# A minibinder for Cas2: substitutions at the interface

Target, the CRISPR-associated endoribonuclease Cas2 from Spirochaetales: MSHWLLIYDISDTKRLRKVAKIANAYGNRVQRSVFEISCSRETIEMIRKRIGLIIEDPDSVAYIPLCQFDYSGIMRFGKSLFDSDYDIDEKHLFL

Starting binder, 63 residues: SPSPIRIVVRVLRRLAGRSAEEARRILEEALREYAAELGEDSPAYVALKIIYEYIKAAEEAEQ

Folding the sequences together gives this model.
């Protein structure tokens, strides 16, 4: 079981509605365009694929792992989970 | 100028390898710096604030 914060910035009303529908099916809304999702790694990858089929160049979506960790107190964002390059040049960011 | 979500990603990447205390300070600075630009109601700002609260809890747990 993994925990994620899904955030997005989608200007087109039709695409916004489609992405929100997927987000609502798998997670809990925290605020407009902000969702908390608790699911398996396989499920988050499926969500990423589904949302990826909807979004276009002006859109931005990010998947942020929500972790509380105590391994020497070192933050692991952007280091241990995703060493592959999902950098700024992509509209679909997976941390 | 980068999109609001890319600002979040850039801030979060600065946290890699940092202690909870260092990460908290980075986020406090970012929240002050970007409040006007992002708007405190924006998804990007709300996300940073949520992560900040997680880091504060992690910092307290280290004690």
């Amino acid at each position: 079981m993994s925990h994620w914060l899904l955030i997005y910035d989608i200007s087109d009303t039709k695409r916004l509605r489609k992405v929100a529908k997927i987000a609502n099916a798998y997670g809990n809304r925290v605020q407009r365009s902000v969702f908390e999702i608790s699911c398996s790694r396989e499920t988050i990858e499926m969500i990423r694929k589904r949302i990826g089929l909807i979004i276009e160049d002006p859109d931005s979506v990010a998947y942020i792992p929500l972790c509380q960790f105590d391994y020497s107190g070192i933050m692991r964002f952007g280091k241990s989970l995703f060493d592959s390059d999902y950098d700024i040049d992509e509209k679909h960011l997976f941390l | 100028s980068p999109s609001p979500i890319r600002i979040v990603v850039r801030v979060l990447r600065r946290l890699a390898g940092r202690s909870a205390e260092e990460a908290r300070r980075i986020l406090e600075e970012a929240l002050r710096e970007y409040a006007a630009e992002l708007g405190e109601d924006s998804p990007a700002y709300v996300a940073l604030k949520i992560i900040y609260e997680y880091i504060k809890a992690a910092e307290e747990a280290e004690q």

The site centres on the target's strands, where binder helix 1 meets Ile7, Ala62 and Ile64, and helix 3 meets Leu5, Val30 and Glu36. Every structure and outcome here is computed, and none comes from a measurement.

Each step alters the parent, the best design so far. Replaced residues belong to the binder, and the residues they touch belong to the target.

## Helix 1 and its surroundings

Problem 1. Val9, in helix 1, only grazes Leu93. What is the expected effect on binding of leucine in place of Val9?

Solution. It is expected to enhance binding, and this variant becomes the parent. Leu9 rests against Tyr86, Ile88 and Leu93, while binder Arg13 gains a hydrogen bond to the backbone of target Tyr86. The longer side chain probably reaches a hydrophobic patch that valine falls short of.

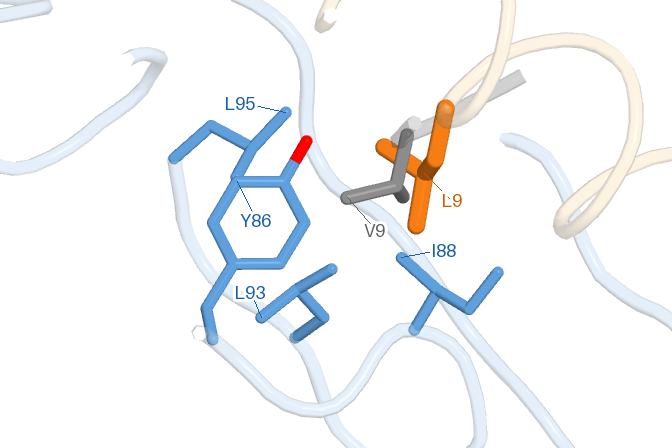
Leucine in place of Val9 near Tyr86, Ile88 and Leu93, with the old side chain gray, the new one orange and target residues blue. Throughout, dashed lines are the polar contacts of just the one model drawn; a bond that most other predictions lack is treated as absent in the text.

Problem 2. This step puts phenylalanine in place of Leu12, alanine in place of Gly17 and glutamine in place of Ala57. Leu12 touches Ile64 and Phe82, Gly17 brushes Met75, and Ala57 has no lasting partner. Is this a gain or a loss?

Solution. A predicted loss. Phe12 reaches Ile64, Pro65, Phe77 and Leu95, while the other two make no lasting contact. Binder Arg6 loses a salt bridge to target Asp89, and binder Leu9 leaves Tyr86. The ring may displace helix 1, but its effect is not isolated.

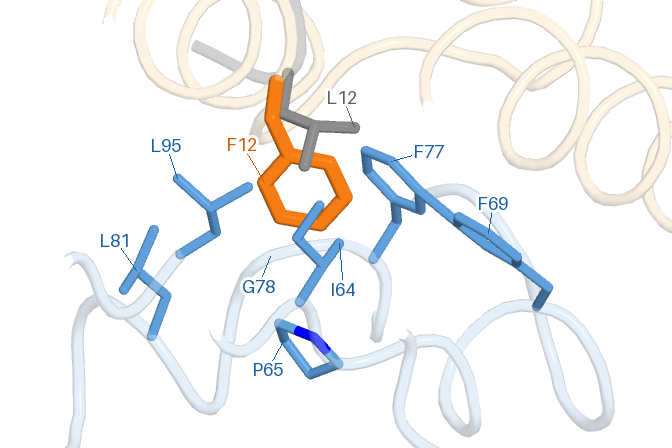
Phenylalanine in place of Leu12, near Ile64, Pro65, Phe77 and Leu95.

Problem 3. Consider phenylalanine in place of Leu9, glycine in place of Ala16 and methionine in place of Ser19. Leu9 holds its hydrophobic patch, while in the loop Ala16 touches Phe82 and Ser19 skims Tyr71. Is the effect on affinity positive, negative or null?

Solution. Strongly negative, by prediction: the binder cannot be placed reliably. A bulky ring or a more flexible loop could be responsible.

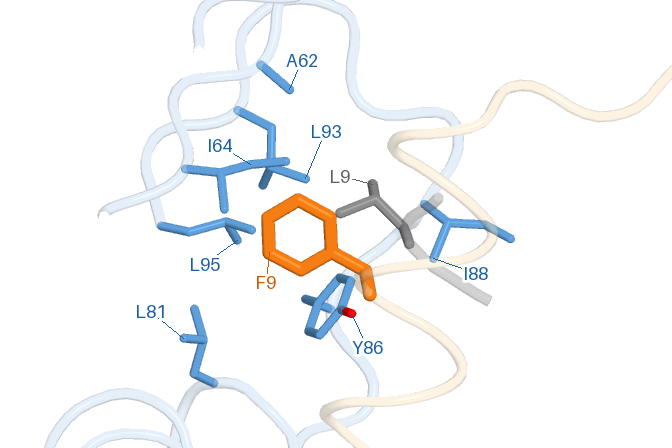
Phenylalanine in place of Leu9, laid onto the parent's pose near Tyr86, Ile88 and Leu93.

Problem 4. Ile5, in helix 1, lies against Ile7, Tyr8, Ser60, Val61 and Ala62. Leu9 sits as before, and Val46 in helix 3 meets Val30 and Gln31. How would methionine in place of Ile5, phenylalanine in place of Leu9 and serine in place of Val46 change engagement?

Solution. Modelled engagement weakens greatly, and the binder moves. Phe9 takes over Ile5's former surface, Met5 is left with Asp9, and Ser46 hydrogen-bonds to Gln31 but loses Val30. Both Phe9 variants fare badly, which casts suspicion on the ring without proving it the cause.

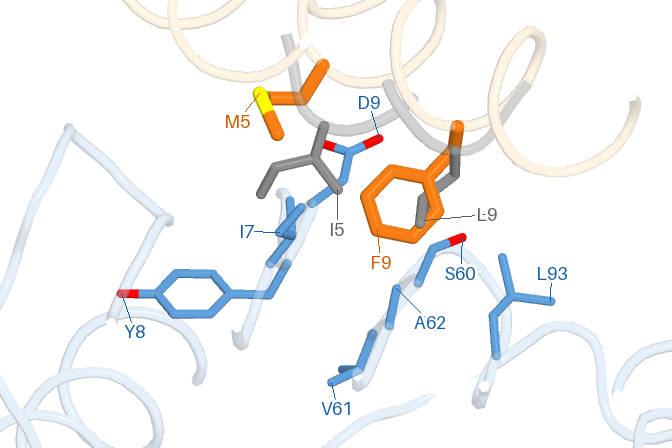
Phenylalanine in place of Leu9 and methionine in place of Ile5 near Ile7, Asp9 and Ala62, with the old binder laid onto the new pose.

Problem 5. The parent's Ile5 still spans Ile7, Tyr8 and Ser60 through Ala62. What should valine in place of Ile5 do to binding?

Solution. Binding is expected to improve, and Val5 is carried forward. It keeps Ile7, Tyr8 and Ser60. Binder Ser3 now hydrogen-bonds to target Asp9, binder Pro4 rests on the same residue, and binder Leu9 reaches Ala62. The smaller side chain seems to let the helix tip settle closer, outweighing losses such as the hydrogen bond from binder Tyr54 to target Glu36.

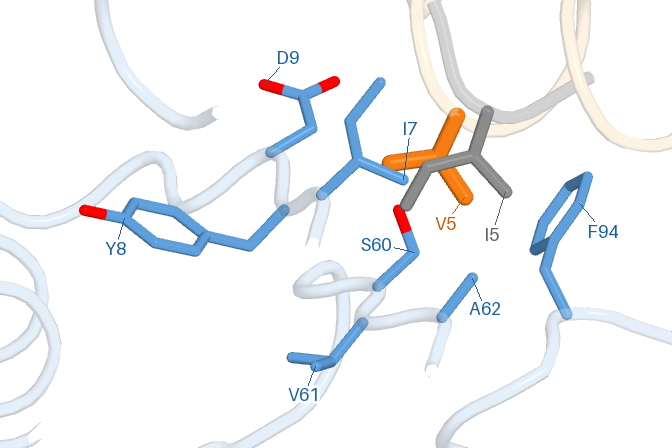
Valine in place of Ile5, near Ile7, Tyr8, Asp9 and Ser60.

## The loops and helix 3

Problem 6. Asp41, in the loop before helix 3, makes a backbone hydrogen bond to Gln31. Is leucine in place of Asp41 a gain or a loss?

Solution. Seemingly a loss in predicted binding. The backbone bond survives, and the leucine finds no hydrophobic partner. Binder Leu9 slips off Ala62, but the local contacts do not explain the result.

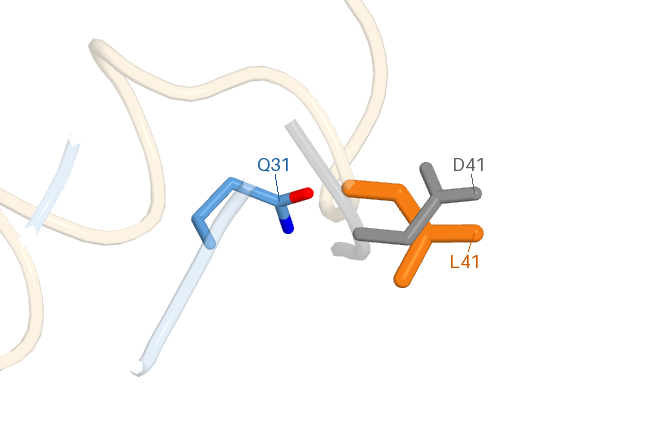
Leucine in place of Asp41, beside Gln31.

Problem 7. Tyr54, in helix 3, leans on Leu66. Does methionine in place of Tyr54 have a positive, negative or null effect on affinity?

Solution. The computed effect is negative, although Met54 also touches Leu66. A broad, rigid ring may cover this surface better than a flexible chain does.

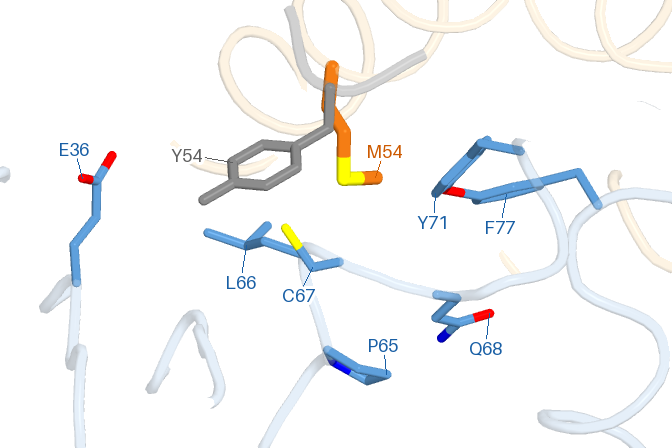
Methionine in place of Tyr54, near Glu36, Leu66 and Tyr71.

Problem 8. Ala16, in the loop after helix 1, now lightly touches Gly78 and Lys79. How would valine in place of Ala16 change engagement?

Solution. It weakens predicted engagement, even though Val16 sits against Gly78 and Phe82. Branching next to the backbone may suit this loop poorly, offsetting the added contact.

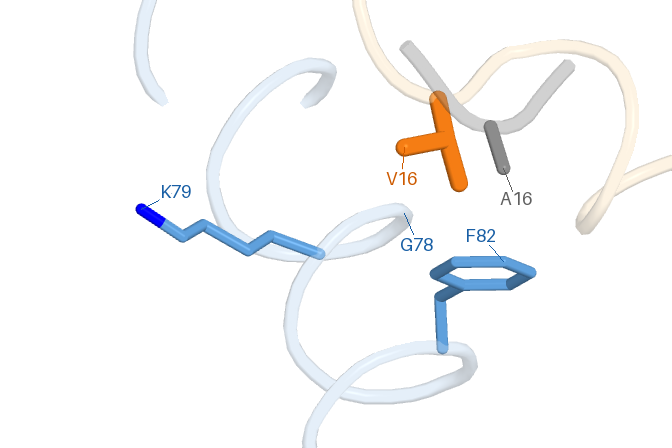
Valine in place of Ala16, near Gly78, Lys79 and Phe82.

Problem 9. Leu9 contacts Ala62 and Leu93, Tyr54 contacts Leu66, and Ala47 in helix 3 grazes Leu5, Ile7 and Val34. What is expected from methionine in place of Leu9, serine in place of Ala47 and valine in place of Tyr54?

Solution. Binding is expected to diminish sharply, and no dependable complex emerges. Losing the ring and putting a hydroxyl beside hydrophobic residues may both hurt, but the three substitutions cannot be separated.

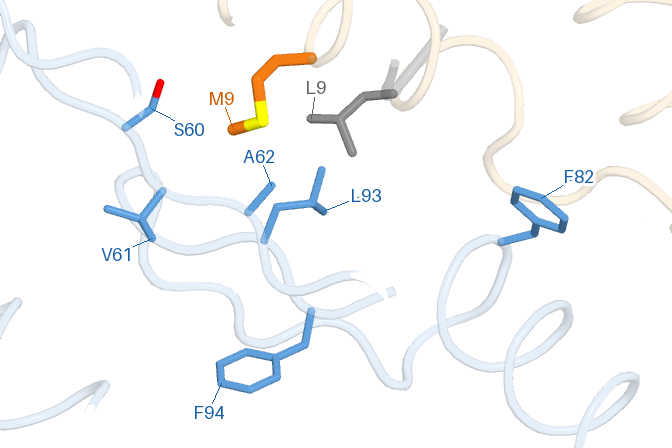
Methionine in place of Leu9, near Ala62, Phe82 and Leu93.

## Around the target's Ile64 and Leu5

Problem 10. In helix 1, Leu12 meets Ile64 and Leu81, while Leu15 has no consistent partner. In helix 3, Ile51 meets Leu5, Ile64 and Phe77. With isoleucine in place of Leu12, methionine in place of Leu15 and leucine in place of Ile51, does binding gain or lose?

Solution. It loses, in the model. Ile12 keeps only Ile64, Met15 brushes Met75, and Leu51 trades its partners for a glancing touch on Leu66. All three remain hydrophobic, so shape probably matters here.

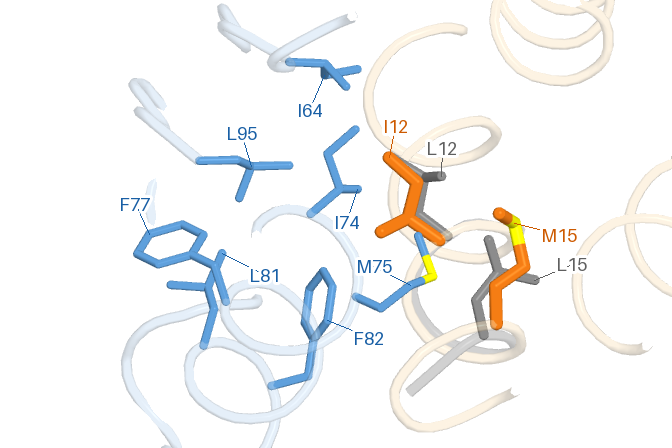
Isoleucine in place of Leu12 and methionine in place of Leu15, near Ile64, Met75 and Leu81.

Problem 11. Ser3, just before helix 1, hydrogen-bonds to Asp9, while Ala47 and Ile51 both face Leu5. Take histidine in place of Ser3, glutamate in place of Ala47 and methionine in place of Ile51. Is the effect on affinity positive, negative or null?

Solution. The prediction is strongly negative, with no trustworthy placement of the binder. Burying a charge at position 47 is a plausible cause, though either other substitution could contribute.

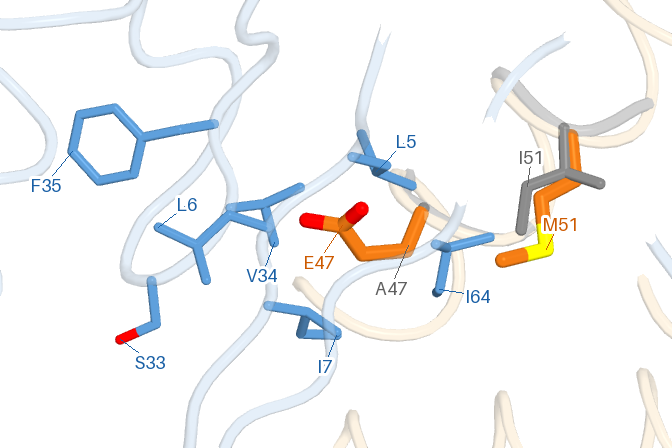
Methionine in place of Ile51 and glutamate in place of Ala47, laid onto the parent's pose near Leu5, Ile7, Val34 and Ile64.

## The edges of the site

Problem 12. Asp41 still bonds to Gln31 through its backbone. How would tyrosine in place of Asp41 change engagement?

Solution. Predicted engagement is about unchanged, and the parent stays. The backbone bond persists, so aspartate's charge appears dispensable. Why tyrosine is tolerated when leucine is not remains unclear.

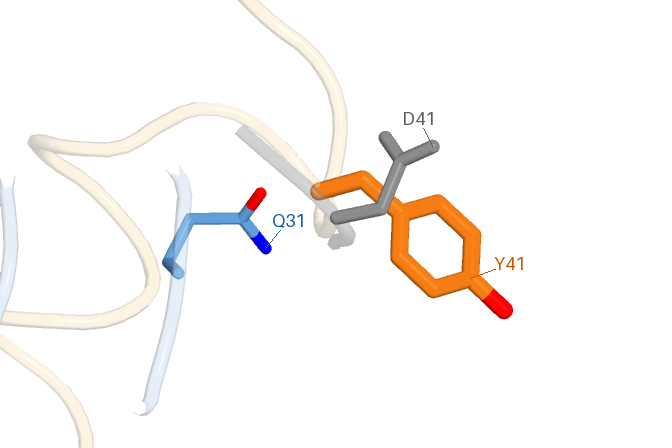
Tyrosine in place of Asp41, beside Gln31.

Problem 13. Arg6, in helix 1, has no stable partner in this parent. What is the expected effect of isoleucine in place of Arg6?

Solution. Essentially no effect on binding is expected, and Arg6 is retained. Ile6 only skims Ile88 and Asp89, and binder Pro43 loses Arg32. Position 6 probably contributes little in this arrangement.

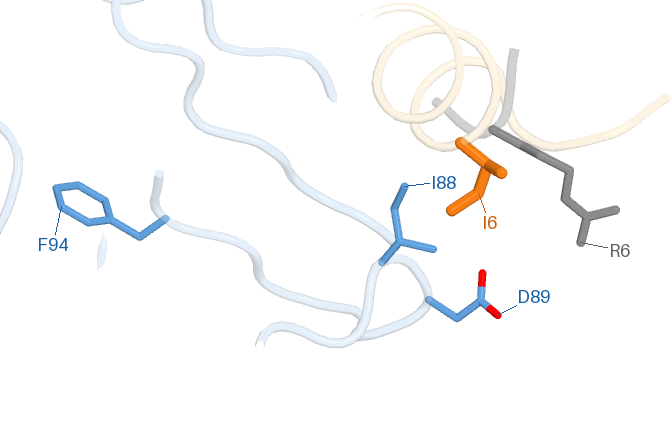
Isoleucine in place of Arg6, near Ile88, Asp89 and Phe94.

Problem 14. Ala16 grazes Gly78 and Lys79, Ala23 in helix 2 has no regular contact, and Pro43 in helix 3 rests on Gln31 and Arg32. Do arginine in place of Ala16, lysine in place of Ala23 and alanine in place of Pro43 bring a gain or a loss?

Solution. A predicted gain, and all three enter the parent. The binder repositions, and Lys23 hydrogen-bonds to the backbone of Phe69. Arg16 lies loosely by Asp70 and Asp83, Ala43 brushes Ile7, Gln31, Ser33 and Val34, and binder Ile50 gains Leu66. The new bond, complementary charges or removal of the rigid proline may help, but none can be credited alone.

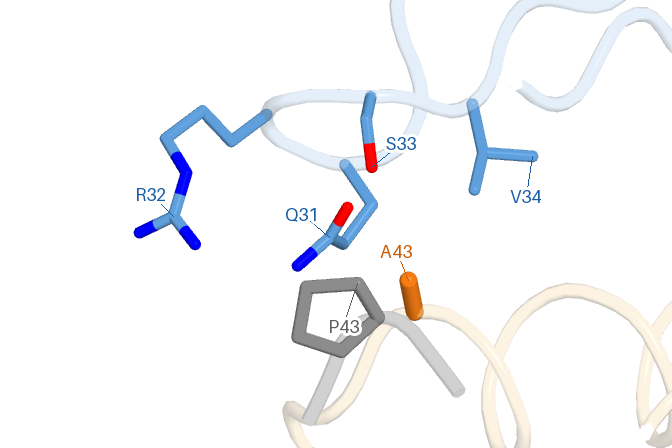
Alanine in place of Pro43, near Gln31, Arg32, Ser33 and Val34.

## The faces of helices 1 and 3 and the loop by Gln31

Problem 15. Val5 touches Ile7, Tyr8 and Ser60, while in helix 3 Tyr54 touches Leu66 and Ile55 touches Phe69. With isoleucine in place of Val5, glutamine in place of Tyr54 and methionine in place of Ile55, is the effect on affinity positive, negative or null?

Solution. Negative, as computed. Gln54 and Met55 keep the same partners. Ile5 regains Val61 and Ala62, but the binder shifts and its Pro4 leaves target Asp9. This fits steps 5 and 7, without showing which substitution costs most.

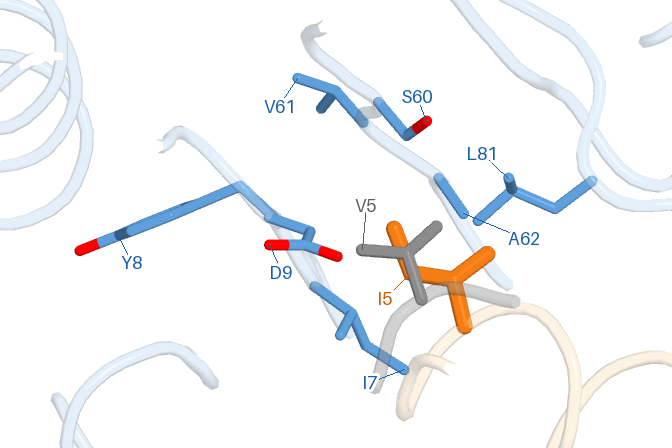
Isoleucine in place of Val5, near Ile7, Asp9, Val61 and Ala62.

Problem 16. The parent keeps Val5 against Ile7, Tyr8 and Ser60. How would histidine in place of Val5 change engagement?

Solution. It greatly weakens modelled engagement. His5 touches Ile7 and hydrogen-bonds to Ser60 but loses Tyr8, and the binder moves, parting its Pro4 from target Asp9. The polar ring is probably too bulky for this spot.

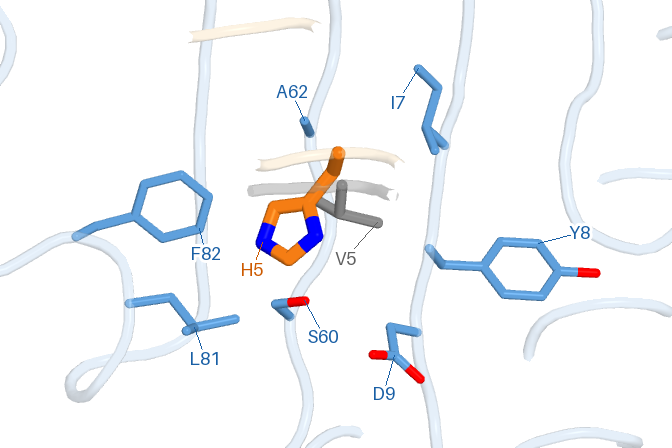
Histidine in place of Val5, near Ile7, Tyr8, Asp9 and Ser60.

Problem 17. Ser42, in the loop before helix 3, makes slight contact with Gln31. What should leucine in place of Ser42 do to binding?

Solution. Binding is expected to fall steeply. Leu42 also just grazes Gln31, but the binder is displaced and its Asp41 loses the backbone bond to that residue. Serine often caps the start of a helix, so it may hold this loop in shape.

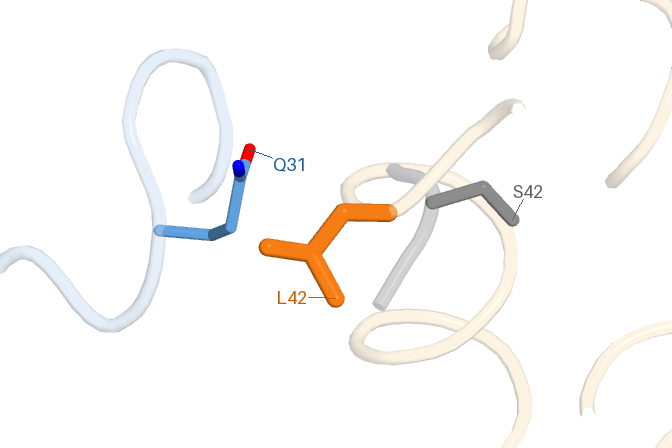
Leucine in place of Ser42, beside Gln31.

Problem 18. Ile51, in helix 3, sits against Leu5 and Ile64. Is glycine in place of Ile51 a gain or a loss?

Solution. A large predicted loss, leaving no credible bound arrangement. Glycine probably both empties a hydrophobic contact and loosens the helix.

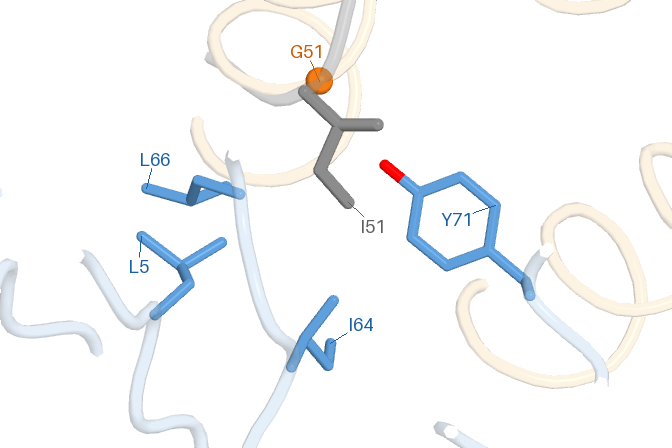
Glycine in place of Ile51, laid onto the parent's pose near Leu5, Ile64 and Leu66.

## What the target favors

The best design comes from step 14 and carries Val5, Leu9, Arg16, Lys23 and Ala43. Its interface is modelled with confidence, and its predicted binding is far better than that of the start.

Final binder: SPSPVRIVLRVLRRLRGRSAEEKRRILEEALREYAAELGEDSAAYVALKIIYEYIKAAEEAEQ

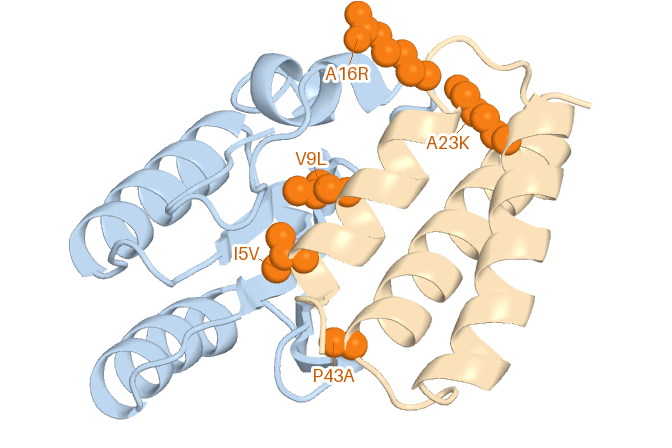
The final complex, with the target pale blue, the binder pale orange and side chains that differ from the start as orange spheres.

The predictions favor a closely fitted hydrophobic face. On helix 1, compact Val5 covers the target's Ile7, Tyr8 and Ser60, while Leu12 meets its Ile64, Tyr71 and Ile74, and Leu15 its Tyr71. Leucine is preferred to valine at binder position 9, though it makes no firm contact in the final model. On helix 3, branched Val46, Ile50 and Ile51 together cover the target's Val30, Leu5 and Ile64. Aromatic Tyr54 rests on the target's Leu66, and Ile55 and Ala58 on its Phe69.

Hydrogen bonds secure the edges: binder Ser3 to target Asp9, binder Lys23 to the target's Phe69 backbone, and the binder's Asp41 backbone to target Gln31.

The predictions disfavor bulk at binder position 5, valine at 16, leucine at 41 or 42, glycine at 51 and methionine at 54. Phenylalanine at 9 or 12 and polar side chains at 47 are also suspect, though they appear only in combined substitutions.